The target is an HPr family phosphocarrier protein from Desulfogranum marinum, and the binder is a nanobody. All structures and binding effects here are model predictions, so experiments could tell a different story.

Target sequence: MSQVIASYNIGNSKGVHGRVATKLAEIALEFDVEVLIEHNGSQVSCDSILDVLSMALVHGSEVQVILSGEKARSALVEIGAVLTAENDP

Starting nanobody: QVQLVESGGGLVQAGGSLRLSCAASGLTFSDYILGWFRQAPGKEREFVAAIDTDGSTHYADSVKGRFTISRDNSKNTQYLQMNSLKPEDTAVYYCAALRLYSGTPYPPTLYWGQGTQVTVSS

Folding the sequences together gives this model.
């Protein structure tokens, strides 16, 4: 129902690797929301950890996230915390 | 200059209650999605609760039914009421504020407090 779009720069020094990708999938399930990541014209669902890893997002990459669902705005608080954090979740 | 300041932490026995407060300066909470996170020694930071501008809430499973997040926009303050506390709730608690800019070029901005210690003894 609600949809939000936000841009973040990846803060993790190791980029969006397995630990981070797993956490994004967990957040999507926790809030019952769809989470899409867009970078350089490519868009993947965070439900697919493999697809997220294939984006090869590094420290400083600018990404757009698109969240859909009743709790999308609240989920964005945790999504933002994960993507901008310097350390692993 | 934006500053979020948590207060209300302390030492409490299991089964007890604490109320955390987070007051802001340099921003107006009414435009913000607010939240609380916590981090225990040697553990990863974890989400606790969030409250949207319309008052809708979301809680981590580990705190549902025990914790209540609220906001008082007139005091530029948010609160976390923690009841039925357990030793597992021992952590530094951080408040957070996230602003979404509808129809603007700016990315969302996420602000953090410095944290307040909550210790629950058995």
């Amino acid at each position: 129902m609600s949809q939000v779009i936000a841009s973040y720069n990846i803060g993790n020094s190791k980029g969006v690797h397995g630990r981070v990708a797993t956490k994004l999938a967990e957040i999507a399930l926790e809030f019952d929301v769809e989470v899409l990541i867009e970078h350089n014209g490519s868009q993947v669902s965070c439900d697919s950890i493999l697809d997220v890893l294939s984006m090869a997002l590094v420290h400083g990459s600018e990404v757009q996230v698109i969240l859909s669902g009743e709790k999308a705005r609240s989920a964005l608080v945790e999504i933002g915390a994960v993507l901008t954090a310097e350390n692993d979740p | 200059q934006v500053q979020l300041v948590e207060s209300g932490g302390g030492l409490v026995q299991a089964g007890g209650s604490l109320r955390l407060s987070c007051a802001a300066s340099g921003l107006t909470f009414s435009d913000y999605i607010l939240g609380w996170f916590r981090q225990a020694p040697g553990k990863e930071r974890e989400f606790v609760a969030a409250i949207d501008t319309d008052g809708s809430t979301h809680y981590a499973d580990s705190v549902k039914g025990r914790f209540t997040i609220s906001r008082d926009n007139s005091k530029n303050t948010q609160y976390l009421q923690m009841n039925s506390l357990k030793p597992e709730d021992t952590a530094v608690y951080y408040c957070a504020a996230l602003r979404l800019y509808s129809g603007t070029p700016y990315p969302p901005t996420l602000y953090w407090g410095q944290g307040t210690q909550v210790t629950v003894s058995s």

Residues are numbered sequentially along each chain, not by an antibody scheme. The nanobody starts out lying along a target helix. Its I33, in CDR1, touches target R73 and V77, while framework residues F37, F47, L110's neighbor W112 and E44 cover target F31, V77, E78, A81 and P89 between them. In CDR2, D52 forms a salt bridge with R73, and H58 meets E30, F31 and K71. CDR3 reaches across the helix to the strand bearing target V4 and A6.

All mutations are in the nanobody. Each variant is built on and compared with the parent sequence, meaning the best design so far.

Might D52->Y/L100->G, which replaces the partner of target R73 and a CDR3 leucine resting on target V4, R73 and L76, be expected to bind more poorly? Yes, far poorer binding is expected. The model finds no reliable placement for the variant. Losing a charge pair and a hydrophobic side chain could each contribute.

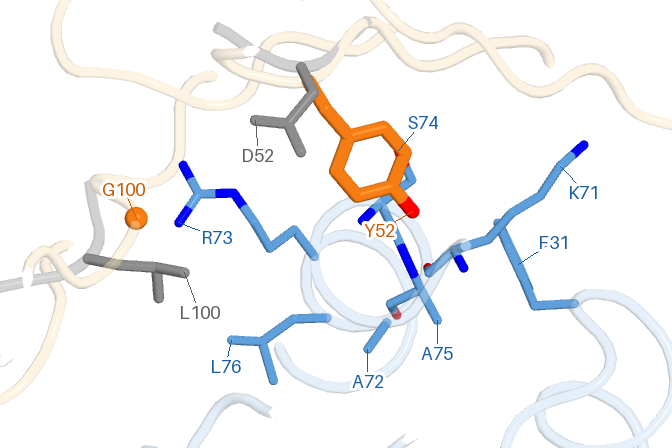
D52->Y/L100->G laid onto the parent's pose near target R73 and L76, with old side chains gray, new ones orange and target residues blue. Dashes in these pictures mark polar contacts in a single prediction; the description keeps to bonds found in a majority of the models.

Does I33->Q/P107->N enhance predicted affinity, given that I33 sits against target R73 and V77 and CDR3's P107 only grazes target S7? No, it is greatly diminished, and the docking becomes uncertain. A polar amide may be a poor cover for V77, though the proline's removal could matter too.

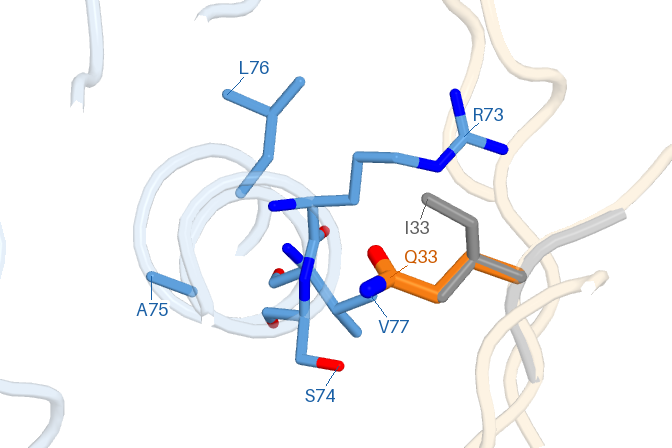
I33->Q superimposed on the parent's pose, beside target R73 and V77.

Is D52->G/L98->K, changing the aspartate at target R73 and a CDR3 leucine lying on target L76 and V77, a predicted improvement? No, it is a large step backward, with no dependable binding mode. Glycine cannot pair with arginine, and lysine would bring a charge onto a greasy patch, so either may be responsible.

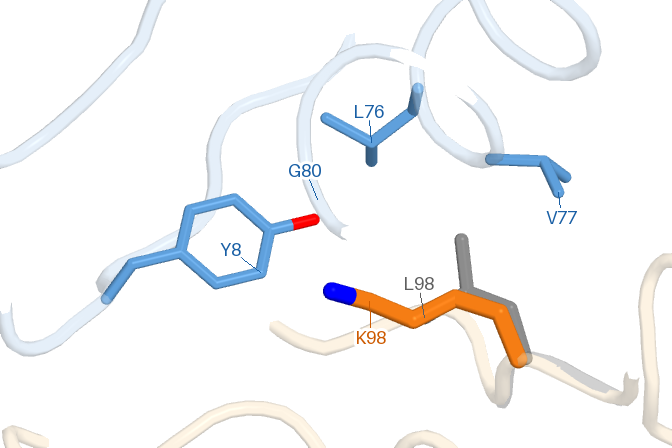
L98->K laid onto the parent's pose, near target Y8, L76 and V77.

Does Y59->V/P107->T/P108->R gain affinity in the model, where CDR2's Y59 brushes target E30, P107 brushes S7 and P108 rests on A6? No, predicted affinity is about the same, and the parent stays. V59 and T107 make no lasting contact, while R108 lies against target S7 and Y8 and hydrogen bonds to the S7 backbone. This edge of the interface appears to tolerate change.

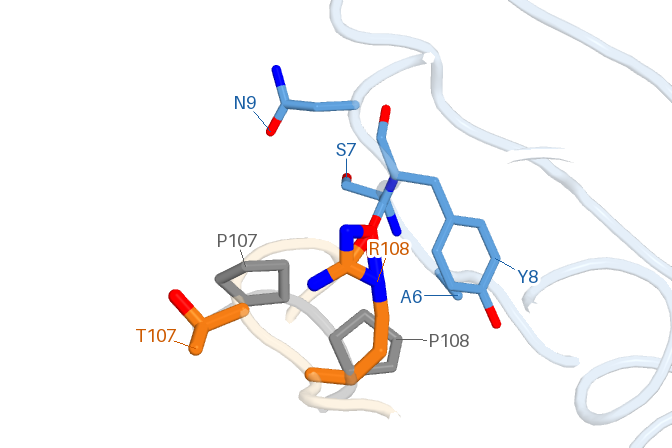
P107->T and P108->R beside the target strand from A6 to N9.

Might I33->E/T53->D/L100->Y be expected to weaken binding, with I33 and L100 flanking the target helix and CDR2's T53 just reaching R73? Yes, much weaker binding is expected, and no trustworthy pose emerges. Adding acids near R73 does not suffice here. A charge beside V77 or a bulky ring beside L76 could be the obstacle.

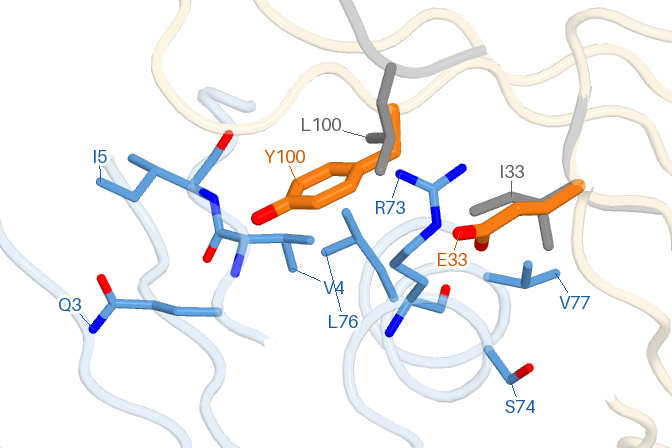
I33->E and L100->Y overlaid on the parent's pose, near target V4, R73, L76 and V77.

Does H58->D show enhanced predicted affinity, when the histidine touches target E30 and F31 and hydrogen bonds to K71? No, it is diminished, and the model is unsure of the placement. Aspartate might seem a match for K71, but it probably covers F31 less well and may be repelled by E30.

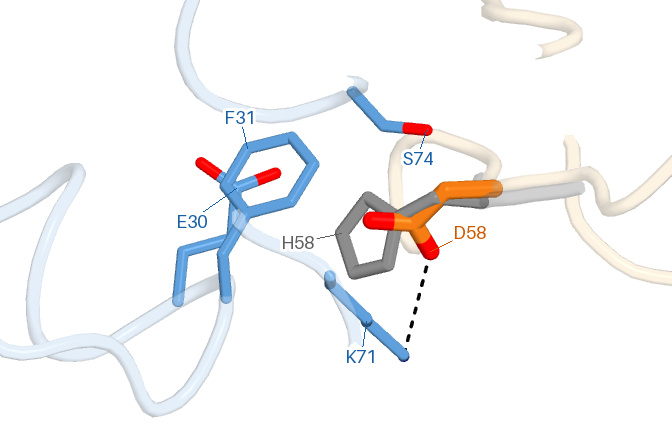
H58->D among target E30, F31 and K71.

Is D52->Q/P108->R, altering the contacts with target R73 and A6, an improvement in the model? No, it is a large step backward, without a convincing pose. R108 was tolerated in an earlier combination, so suspicion falls on glutamine, which can hydrogen bond but lacks aspartate's charge.

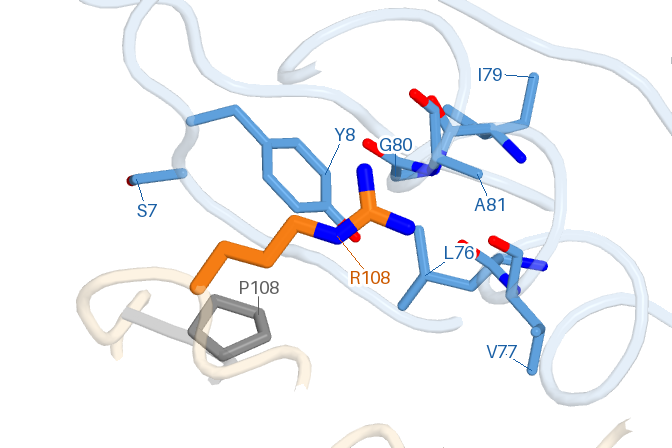
P108->R laid onto the parent's pose, near target S7 and Y8.

Is T53->W, at a position that only skims target R73, a predicted gain-of-affinity mutation? No, it reduces predicted affinity and leaves the pose in doubt. So light a contact does not explain the loss, although a large indole might crowd the neighboring D52 or distort CDR2.

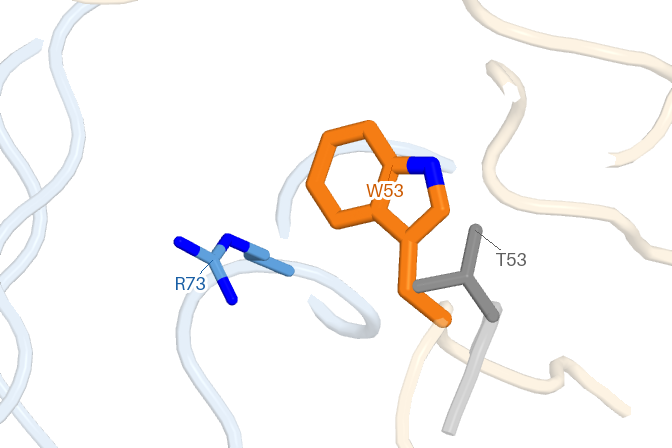
T53->W next to target R73.

Might D52->Y alone, replacing the salt bridge partner of target R73, be expected to bind more poorly? Yes, far more poorly, and the nanobody has no well-defined position. This mutation is enough for a large loss without L100->G. Since the glycine and glutamine variants also fared badly, the negative charge is probably what counts.

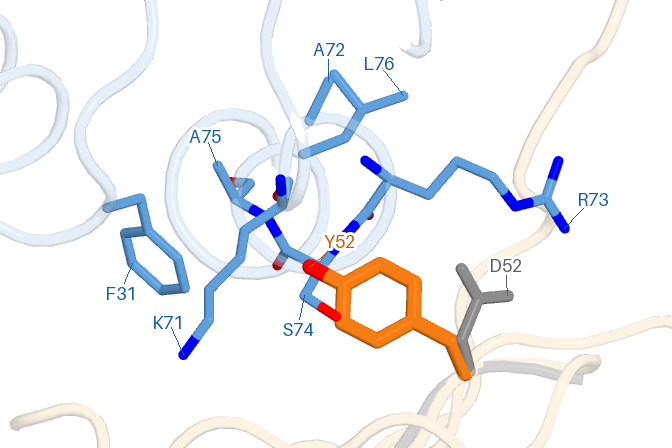
D52->Y superimposed on the parent's pose, with target K71, R73 and S74.

Does I33->E/Y59->H, changing the cover of target R73 and V77 and a faint contact with E30, enhance modelled affinity? No, it is sharply diminished, and the complex cannot be placed reliably. Position 59 accepted valine in an earlier combination, which makes a carboxylate against V77 the likelier cause.

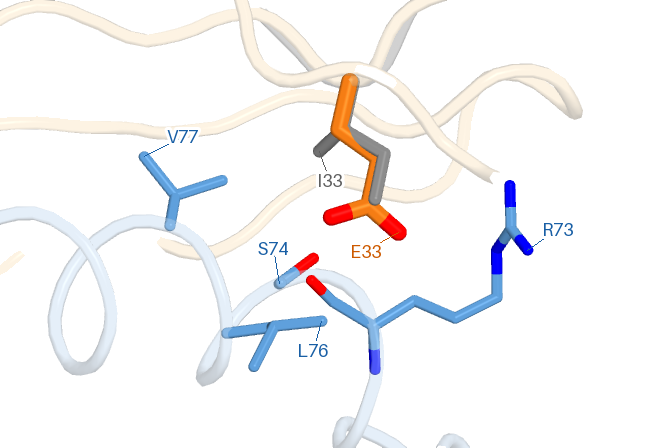
I33->E overlaid on the parent's pose, facing target R73 and V77.

Is L98->R/L110->I a predicted improvement, where L98 lies on target L76 and V77 and CDR3's L110 on A81? No, it is a big step backward, with no credible docking. As with lysine, a charge at 98 probably suits this hydrophobic surface badly, though the branching change at 110 is not tested separately.

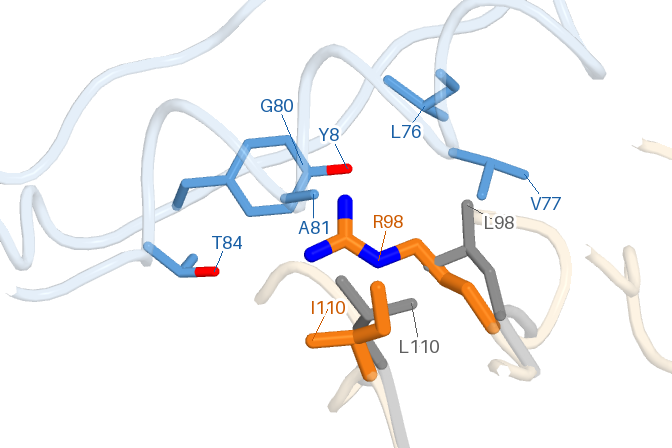
L98->R and L110->I laid onto the parent's pose, near target L76, V77 and A81.

Does I33->M, exchanging one hydrophobic residue for another against target R73 and V77, gain affinity in the model? No, predicted affinity drops steeply and the pose is uncertain. Hydrophobicity alone seems insufficient. Methionine, glutamine and glutamate are all longer and more flexible than isoleucine, suggesting that its compact, branched shape matters.

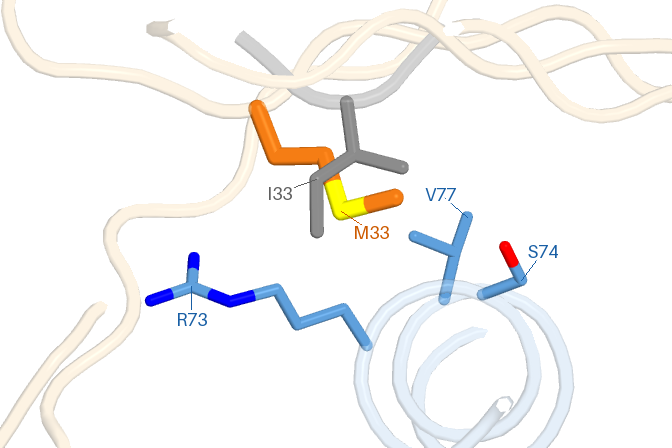
I33->M beside target R73 and V77.

Might T57->Y/L100->M/P107->R be expected to bind more poorly, given that CDR2's T57 grazes target K71, L100 touches V4, R73 and L76, and P107 grazes S7? No, it should bind better, and it becomes the parent sequence.

Y57 hydrogen bonds to K71 through its backbone, and M100 keeps the contact with L76. R107 hydrogen bonds to target S7 and N9 and forms a salt bridge with target E62. Nearby, the nanobody's P105 settles on A6 and S7, and its Y106 makes a backbone hydrogen bond with target I5. Closer engagement of the strand may explain the gain, but no single mutation can be credited.

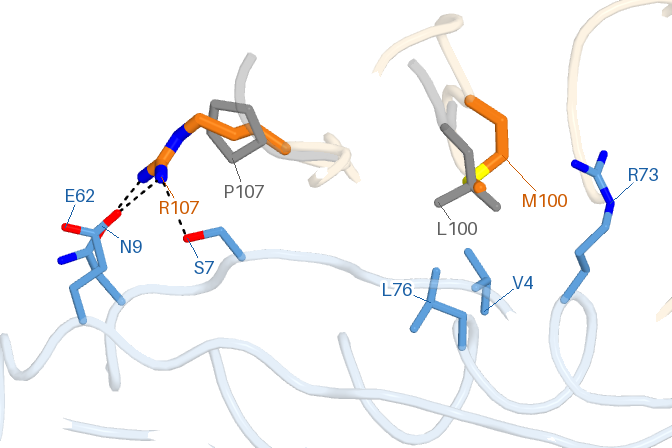
L100->M and P107->R with target S7, N9, E62 and L76.

Does P108->A enhance predicted affinity over this new parent, in which the proline rests on target A6 and Y8? Yes, it is enhanced, and the mutation is carried forward. A108 stays against Y8 and forms a backbone-to-backbone hydrogen bond with S7, plausibly because alanine has the amide hydrogen that proline lacks.

The loop also resettles. L98 reaches target Y8 and L110 reaches G80, while P105 leaves A6 and S7 and Y106 gives up its bond to I5.

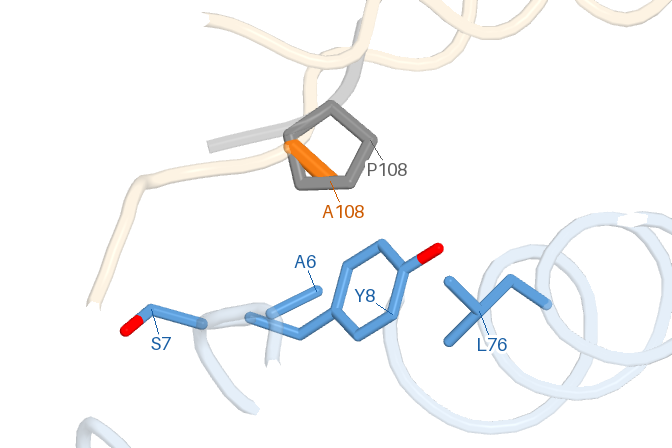
P108->A beside target A6, S7 and Y8.

Is H58->N/M100->L a predicted improvement, with H58 on target E30, F31 and K71 and M100 on L76? No, it is a step backward. N58 keeps F31 and the K71 hydrogen bond but loses E30, and L100 still touches L76. P105 and Y106 return to their earlier strand contacts, with Y106 also touching target V4, while R107 loses its salt bridge to E62. Either the smaller side chain at 58 or the shifted CDR3 could account for the decline.

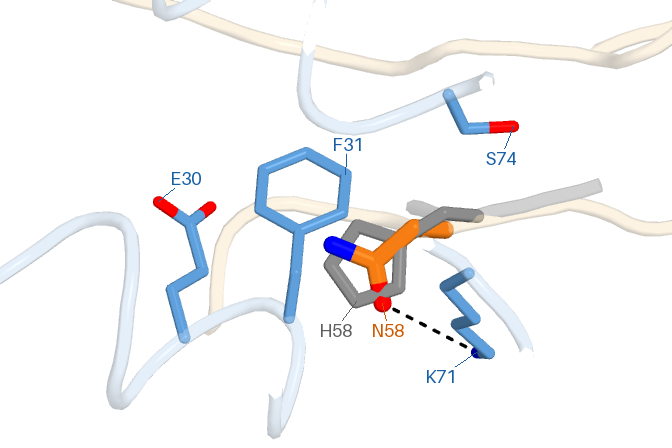
H58->N among target E30, F31 and K71.

Does S102->D/T104->G, at two CDR3 positions without steady target contact, gain affinity in the model? Yes, predicted affinity improves, and this becomes the parent sequence. Neither new residue holds on to the target, so contacts do not explain the result. Aspartate and glycine are common in turns and may help the loop adopt its bound shape.

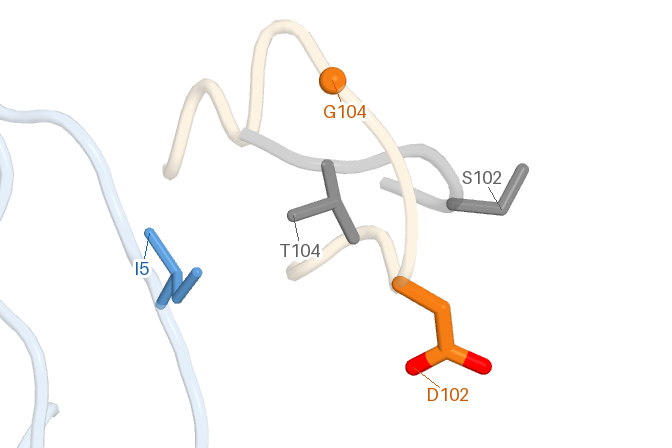
S102->D and T104->G, with target I5.

Might T53->I/L98->G/Y106->N be expected to bind more poorly, when T53 skims target R73, L98 covers Y8, L76 and V77, and Y106 lies on I5 and A6 with a backbone bond to S7? Yes, much poorer binding is expected, and the model cannot settle on a pose. Stripping hydrophobic cover from both helix and strand is a likely cause, though position 53 may contribute.

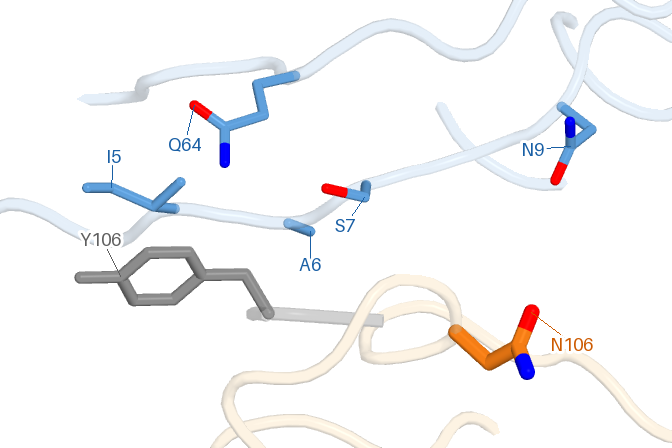
Y106->N laid onto the parent's pose, near target I5, A6 and S7.

The best design overall carries T57->Y/L100->M/S102->D/T104->G/P107->R/P108->A. It is predicted to bind far better than the starting nanobody, with a confidently modelled interface.

Final nanobody: QVQLVESGGGLVQAGGSLRLSCAASGLTFSDYILGWFRQAPGKEREFVAAIDTDGSYHYADSVKGRFTISRDNSKNTQYLQMNSLKPEDTAVYYCAALRMYDGGPYRATLYWGQGTQVTVSS

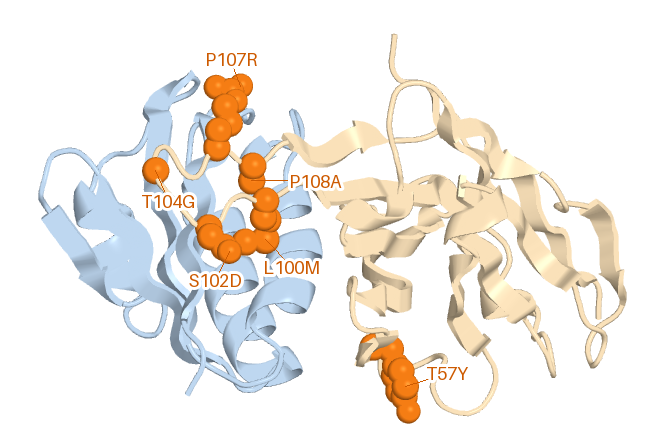
The whole final complex, with the target pale blue, the nanobody pale orange and side chains that differ from the start as orange spheres.

The predictions favor a binder that grips the target helix with well-fitted side chains. Target R73 wants an acidic partner, as D52 provides, and V77 suits the compact, branched I33. L98 and M100 cover the hydrophobic patch around L76, and H58 fares better at E30, F31 and K71 than the smaller polar residues tried. F37, F47, L110 and W112 complete the nonpolar face, though only L110 among them was varied.

Along the target strand, the predictions favor backbone pairing with S7, supplied by Y106 and by a small residue with a free amide at 108. R107 can reach target E62, but that bridge is not a steady feature of the final interface. An aspartate and glycine at 102 and 104 are favored as a pair despite making no lasting contact.

The changes to avoid, on these predictions, are removing the charge at 52, reshaping 33, and putting an acid at 58 or a bulky ring at 53. Charged residues or glycine at 98 also look unfavorable, although they were only tried alongside other mutations.